A helical tryptophan, with an alanine and a leucine nearby, marks the site considered here on an aspartyl protease family protein from a candidate division Zixibacteria bacterium. The binder is a 79-residue miniprotein. All structures and binding effects described are computed estimates that only experiment could confirm.

Target, possibly one domain of the protein: MGQVKVKIDVVNWADMQLSAKGYIPSDKIRRLELDALVDTGAASLNLPVSVIEKLGLIKADERIIRTANGTVTRKVYAGAWVTILGRSHIFGVVELPDDCPPLIGVVVLEELDLVPNPTKETLEPNPAHGGEWTSYAY

Starting binder: SRALRRLVERFLAQRPTPAEVRAFLAELVRRGLVGRNSPSALLLAGLLRSWEESGDLSYDTFAAGALDIVRDEEAARAR

Structure prediction before any mutation:
């Protein structure tokens, strides 16, 4: 089974909204195209600190991660507008060290109704839904 | 219904510094007038950063945007 990598588009949601309202020019909207690794062991969208800084995402909280050797605090940011395979939604972001690749966790996959196929090394629209974007509260 | 808008309008009429605006926004969140991590809080923080960092946003444009965001917040709460 191989790794599942996917190209993602990440836009600063507040910039996008402010530009749509005419308060900032569209060329000031901060955005990046990234190669990300799908990681079903992760919950959230995780981005390296330098990526978060380039996008200008705003710190919203801190998360305490318990490890075998103690606890680690990770900053949590808000307002990442993420598009994968033409499907878009807003997500919070947990920071990563800059030597880690961007990670796509289960919260992102579930919201966008995407399923990893480790054998093909692809991320695909959910085949149980006929490839149609479906989301239910259950 | 318009108490938050009037509060913000009065504050902005004093042409505060960026530091004073940051403190004011923190106070709005503390008082529950704007939700922590809400869409309105994200937009206000982003607008403040654009005003501070960019030469492309005048104070008057910043102030108009801030009042617009607050107006939308009040409308959302009324629903």
């Amino acid at each position: 089974m191989g790794q599942v990598k996917v190209k993602i588009d990440v836009v600063n949601w507040a910039d996008m909204q402010l530009s749509a309202k005419g308060y900032i020019p569209s060329d000031k909207i901060r955005r990046l195209e990234l190669d990300a690794l799908v990681d079903t062991g992760a919950a959230s969208l995780n981005l390296p600190v330098s990526v978060i800084e380039k996008l200008g995402l705003i710190k919203a909280d801190e998360r305490i991660i318990r490890t075998a050797n103690g606890t680690v605090t990770r900053k949590v940011y808000a307002g990442a507008w993420v598009t994968i395979l033409g499907r878009s939604h807003i997500f919070g972001v947990v920071e990563l060290p800059d030597d880690c690749p961007p990670l796509i966790g289960v919260v992102v996959l579930e919201e966008l109704d995407l399923v990893p196929n480790p054998t093909k090394e692809t991320l695909e629209p959910n085949p149980a839904h006929g490839g149609e974007w479906t989301s239910y509260a259950y | 219904s318009r108490a938050l808008r009037r509060l913000v309008e009065r504050f902005l009429a004093q042409r505060p510094t960026p530091a004073e605006v940051r403190a004011f926004l923190a106070e709005l969140v503390r008082r529950g007038l704007v939700g922590r991590n809400s869409p309105s809080a994200l937009l206000l923080a982003g607008l403040l950063r654009s005003w501070e960092e960019s030469g492309d946003l005048s104070y008057d444009t910043f102030a108009a945007g801030a009042l617009d965001i607050v107006r939308d917040e009040e409308a959302a709460r009324a629903r």

The binder's third helix lies against target Trp13, Ala14, Leu18 and Ile58, while its fourth faces Lys21 and Tyr23. Each candidate is made by mutating the template, the best binder so far, and is compared with it.

## Candidate 1: Gly46Thr

Binder Gly46, in the third helix, only grazes target Leu18 and Ile58. With threonine here, the modelled interaction gets much stronger. Thr46 packs against target Ala14 and Leu18, although binder Ala45 loses its contact with Ile58. The small branched side chain probably fills space that glycine leaves empty. This candidate becomes the template.

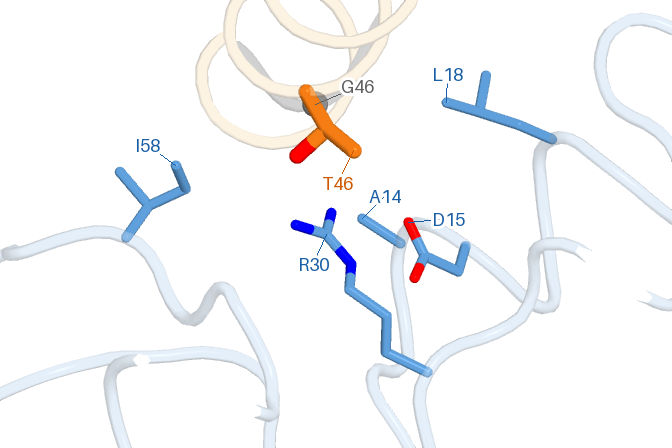
Gly46Thr with target Ala14, Leu18 and Ile58, showing the old side chain in gray, the new one in orange and target residues in blue. Each close-up shows one of several predicted models, with close polar atoms joined by dashes; only those that persist from model to model count as bonds in the text.

## Candidate 2: Asn37Val, Leu47Met, Asp72Trp

Binder Asn37, in a loop, rests on target Ala60 and hydrogen-bonds to its backbone. Leu47 packs against target Leu18, and Asp72 forms a salt bridge with target Lys21. The candidate comes out far behind in the prediction, with no reliable binding arrangement. Two polar partners are removed at once, but no single mutation can be blamed.

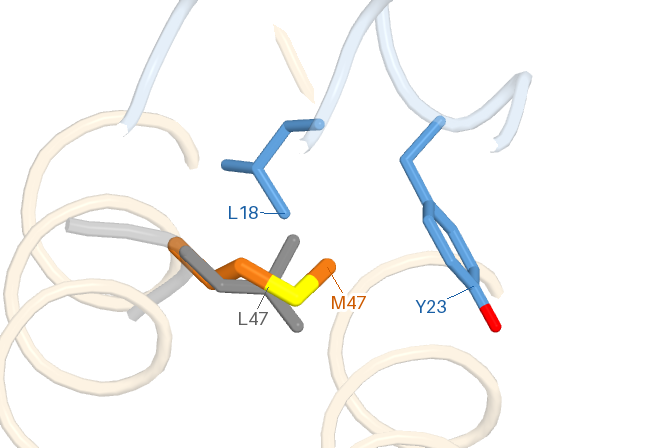
Leu47Met with target Leu18 and Tyr23.

## Candidate 3: Asp72Glu

Binder Asp72, in the fourth helix, pairs with target Lys21. Lengthening it by one carbon leaves predicted binding about the same. Glu72 keeps the salt bridge, presumably because the flexible lysine accommodates either reach. The template retains aspartate.

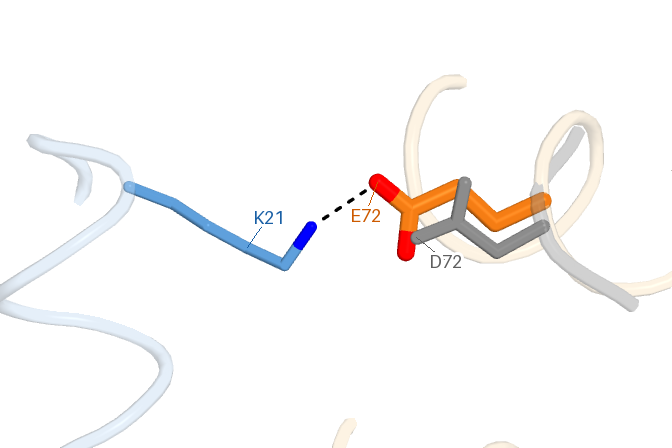
Asp72Glu with target Lys21.

## Candidate 4: Asp68Asn

One helical turn earlier, binder Asp68 forms a salt bridge with target Lys21 and both hydrogen-bonds to and packs against Tyr23. The asparagine version is predicted to bind far more weakly. Asn68 preserves the hydrogen bond but loses the salt bridge and the packing. Since the two residues are nearly the same shape, the negative charge is probably what matters.

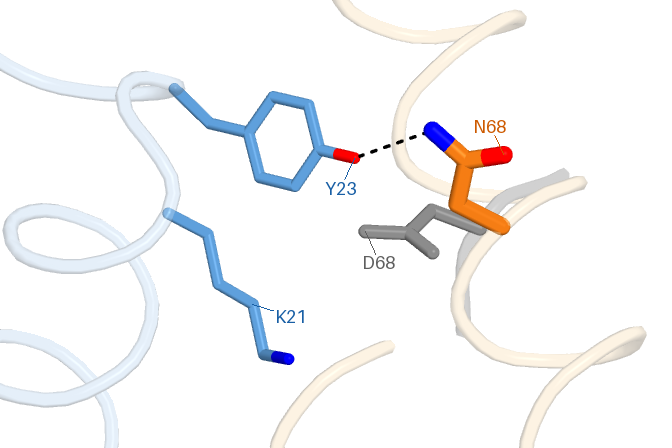
Asp68Asn with target Lys21 and Tyr23.

## Candidate 5: Leu42Arg, Leu43Tyr, Asp72Arg

Both binder leucines lie in the third helix and touch target Trp13. Leu42 also meets Ile58 and Ala78, while Leu43 meets Ala14, Gln17 and Leu18. Asp72 pairs with target Lys21. This candidate is expected to be a much weaker binder, and the model cannot place it with confidence. A charge in the nonpolar patch, a bulky ring beside it and a positive residue facing lysine could each contribute.

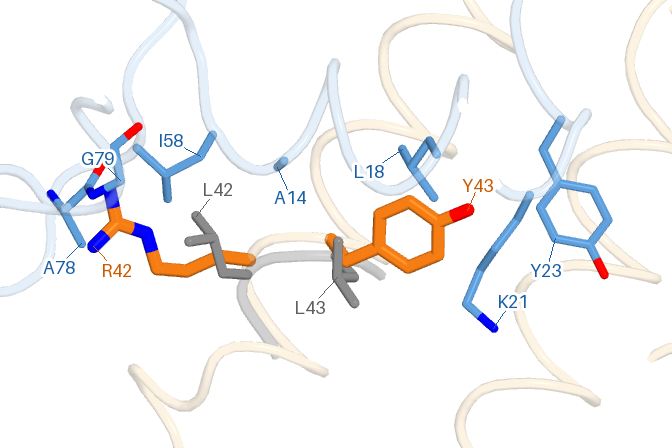
Leu43Tyr and Leu42Arg, laid onto the template's pose, with target Ala14, Leu18, Ile58 and Ala78.

## Candidate 6: Asn37Trp

The binder's loop residue Asn37 touches target Ala60 and hydrogen-bonds to its backbone. With tryptophan, the modelled interaction gets weaker. Trp37 lies against Ala60 and Asp61 without the hydrogen bond. A large nonpolar ring may be poorly suited to surroundings of backbone and acid, even though it reaches further.

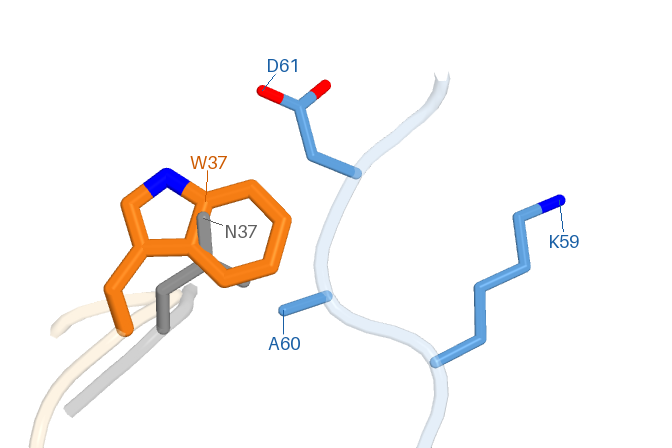
Asn37Trp with target Lys59, Ala60 and Asp61.

## Candidate 7: Asn37Asp

The same binder asparagine, hydrogen-bonded to the backbone of target Ala60, now becomes an acid. The prediction is essentially level, and the template stays. Asp37 merely brushes Ala60. Elsewhere, binder Ala45 regains target Ile58, and binder Arg49 no longer sits close to the like charge of target Arg30. Either these shifts offset the lost hydrogen bond, or it matters little while the residue remains small and polar.

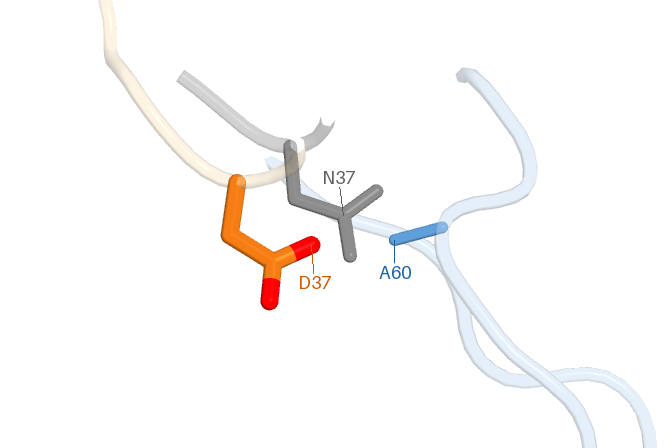
Asn37Asp with target Ala60.

## Candidate 8: Gly65Gln

Binder Gly65, in the fourth helix, makes only glancing contact with target Tyr23. Glutamine here comes out far behind in the prediction. Gln65 does pack on the tyrosine, but binder Thr61 loses Tyr23, Leu47 loses Leu18, and Asn37 loses its hydrogen bond to Ala60. Such scattered losses suggest that the side chain pushes the binder out of position.

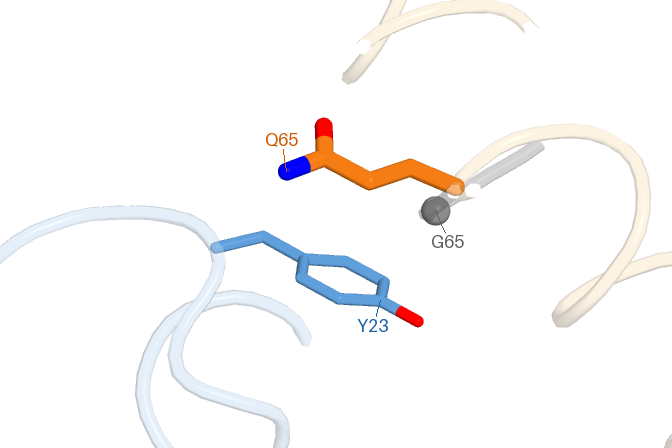
Gly65Gln with target Tyr23.

## Candidate 9: Asp68Met

Binder Asp68 engages both target Lys21 and Tyr23. With methionine, the design is expected to be a far weaker binder, and no dependable pose emerges. Methionine offers neither the charge nor a good hydrogen-bonding partner. Together with the asparagine result, this points to a need for an acid.

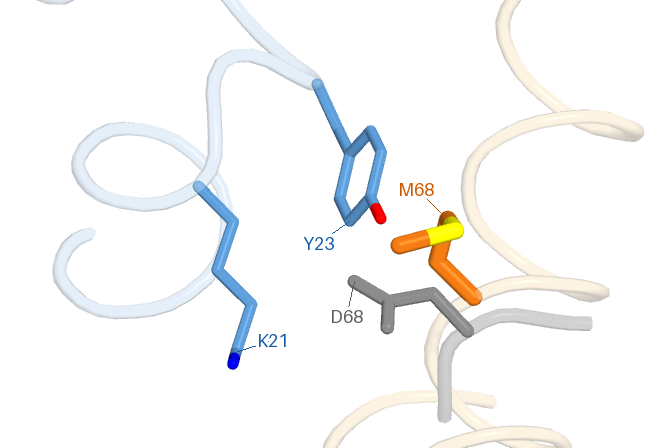
Asp68Met with target Lys21 and Tyr23.

## Candidate 10: Asn37Ile

Isoleucine replaces the binder asparagine that hydrogen-bonds to the backbone of target Ala60. The candidate is predicted to bind more weakly. Ile37 keeps only the packing on Ala60. Aspartate gives up the same hydrogen bond at no net cost, so the likelier problem is a bulky nonpolar residue in this loop.

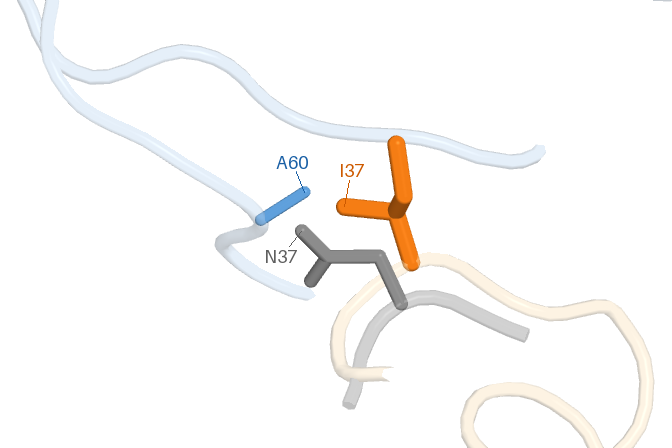
Asn37Ile with target Ala60.

## Candidate 11: Arg49Gln

Binder Arg49, in the third helix, hydrogen-bonds to the backbone of target Gly56 and lies near the positive charge of target Arg30. With glutamine, the modelled interaction gets stronger. Gln49 hydrogen-bonds to Arg30 itself, and binder Ala45 again packs on target Ile58. Exchanging a repelling neighbor for a neutral hydrogen-bond acceptor plausibly explains the gain. The mutation joins Thr46 in the template.

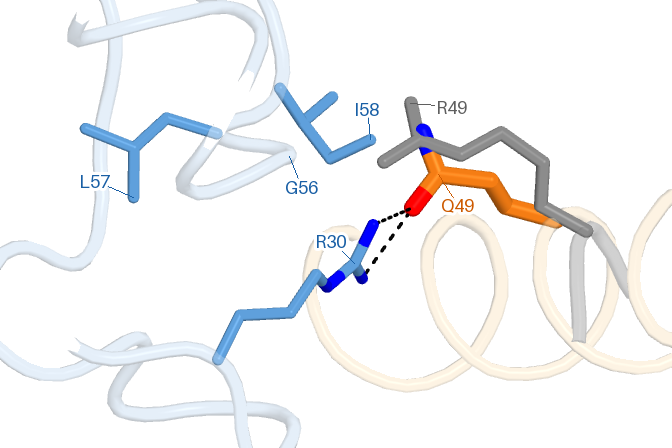
Arg49Gln with target Arg30, Gly56 and Ile58.

## Candidate 12: Asp56His, Leu57Tyr, Asp72Trp

In a binder loop, Asp56 forms a salt bridge with target Lys28, and Leu57 lightly touches target Tyr23. Asp72 pairs with target Lys21. The combination falls far behind in the prediction. Tyr57 packs on Ile24 and Trp72 on Lys21, but His56 finds no lasting partner. Binder Asp68 also loses its salt bridge, and Thr61 its contact with Tyr23. The new aromatic packing apparently cannot repay the lost charge pairs, though the individual costs are unknown.

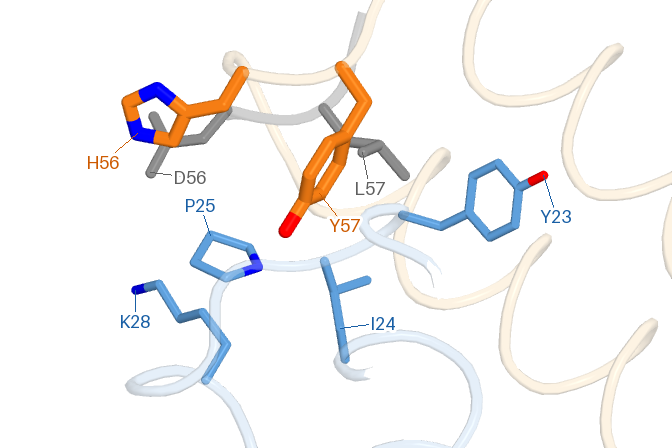
Leu57Tyr and Asp56His with target Tyr23, Ile24 and Lys28.

## Candidate 13: Ala45Gln, Gln49Arg, Gly65Ala

Binder Ala45 packs on target Ile58, Gln49 hydrogen-bonds to target Arg30, and Gly65 skims target Tyr23. This candidate is predicted to bind much more weakly. Gln45 still meets Ile58, while Arg49 leaves Arg30 for Ile58 and the backbone of target Leu57. Ala65 packs on Tyr23 and binder Thr61 loses it, as happens with Gln65. Restoring the less favorable arginine and crowding position 65 may both hurt, but their effects are not separated.

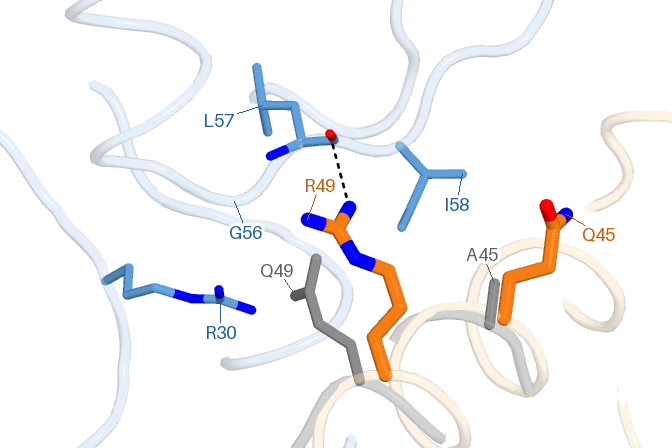
Gln49Arg and Ala45Gln with target Arg30, Leu57 and Ile58.

## Candidate 14: Asn37Asp, Leu57Met, Arg71Glu

Binder Asn37 hydrogen-bonds to the backbone of target Ala60, Leu57 grazes target Tyr23, and Arg71, in the fourth helix, has no persistent target contact. The candidate comes out ahead in the prediction, and all three mutations enter the template. The contacts do not explain why. Asp37 only brushes Ala60, Met57 brushes Tyr23 and Ile24, Glu71 remains unengaged, and binder Thr61 loses Tyr23. A more negative binder may suit the site's lysines and arginine, although Asn37Asp alone makes little difference on an earlier template.

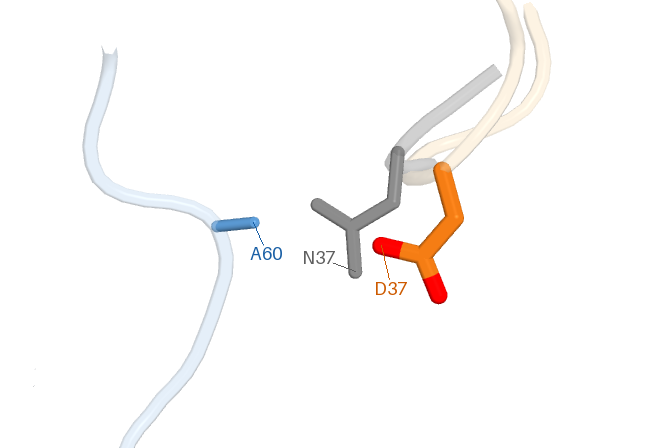
Asn37Asp with target Ala60.

## Candidate 15: Leu7Ala

Binder Leu7 lies in the first helix and has no regular contact with the target. The modelled interaction is about unchanged by the mutation. Ala7 is equally uninvolved, as fits a position outside the interface, and the template keeps leucine.

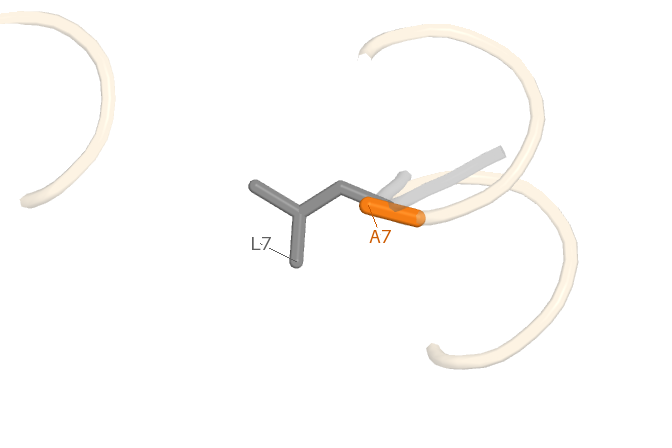
Leu7Ala, with no target residue near enough to be drawn.

## Candidate 16: Ser50Ile

Binder Ser50, in the third helix, just reaches target Ile24. The isoleucine version is predicted to bind more tightly. Ile50 packs against Ile24, and binder Gln49 adds a hydrogen bond to the backbone of target Gly56. The larger nonpolar side chain probably extends the helix's hydrophobic contact face. The mutation is kept.

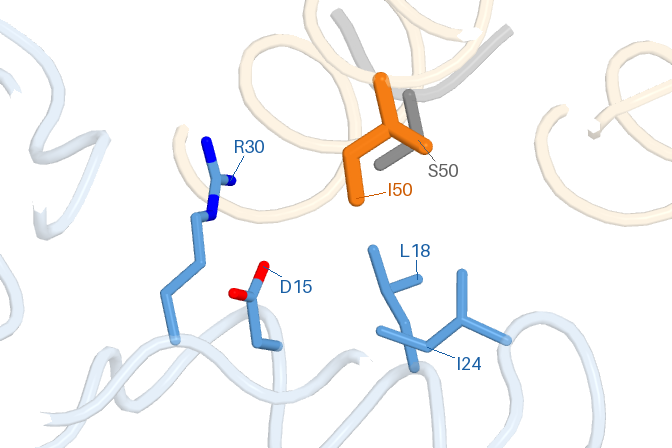
Ser50Ile with target Leu18, Ile24 and Arg30.

## The resulting binder

Candidate 16 is the best design overall, carrying Asn37Asp, Gly46Thr, Arg49Gln, Ser50Ile, Leu57Met and Arg71Glu. It has a confidently modelled interface and is expected to be a far stronger binder than the starting design.

Final binder: SRALRRLVERFLAQRPTPAEVRAFLAELVRRGLVGRDSPSALLLATLLQIWEESGDMSYDTFAAGALDIVEDEEAARAR

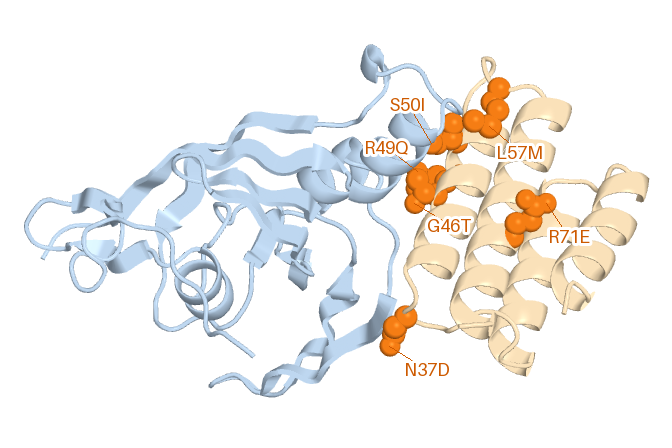
The final complex, with the target in pale blue, the binder in pale orange and side chains that differ from the start as orange spheres.

The predictions favor a largely nonpolar helix face with polar partners around it. Binder Pro39, Leu42, Leu43, Ala45 and Leu47 cover target Trp13, Ala14, Leu18 and Ile58. Modest branched side chains improve that face, with threonine at 46 against Ala14 and Leu18, and isoleucine at 50 against Ile24. Neutral glutamine is preferred to arginine at 49, opposite target Arg30.

Acids meet the target's lysines. The clearest need is aspartate at binder position 68, facing Lys21 and Tyr23, while 72 accepts aspartate or glutamate and Asp56 pairs with Lys28. The predictions also favor glycine at 65 and a small polar residue at 37. They argue against neutralizing 68, crowding Tyr23 from 65, placing bulky nonpolar groups at 37, and combining mutations that disturb the central leucines or trade salt bridges for packing.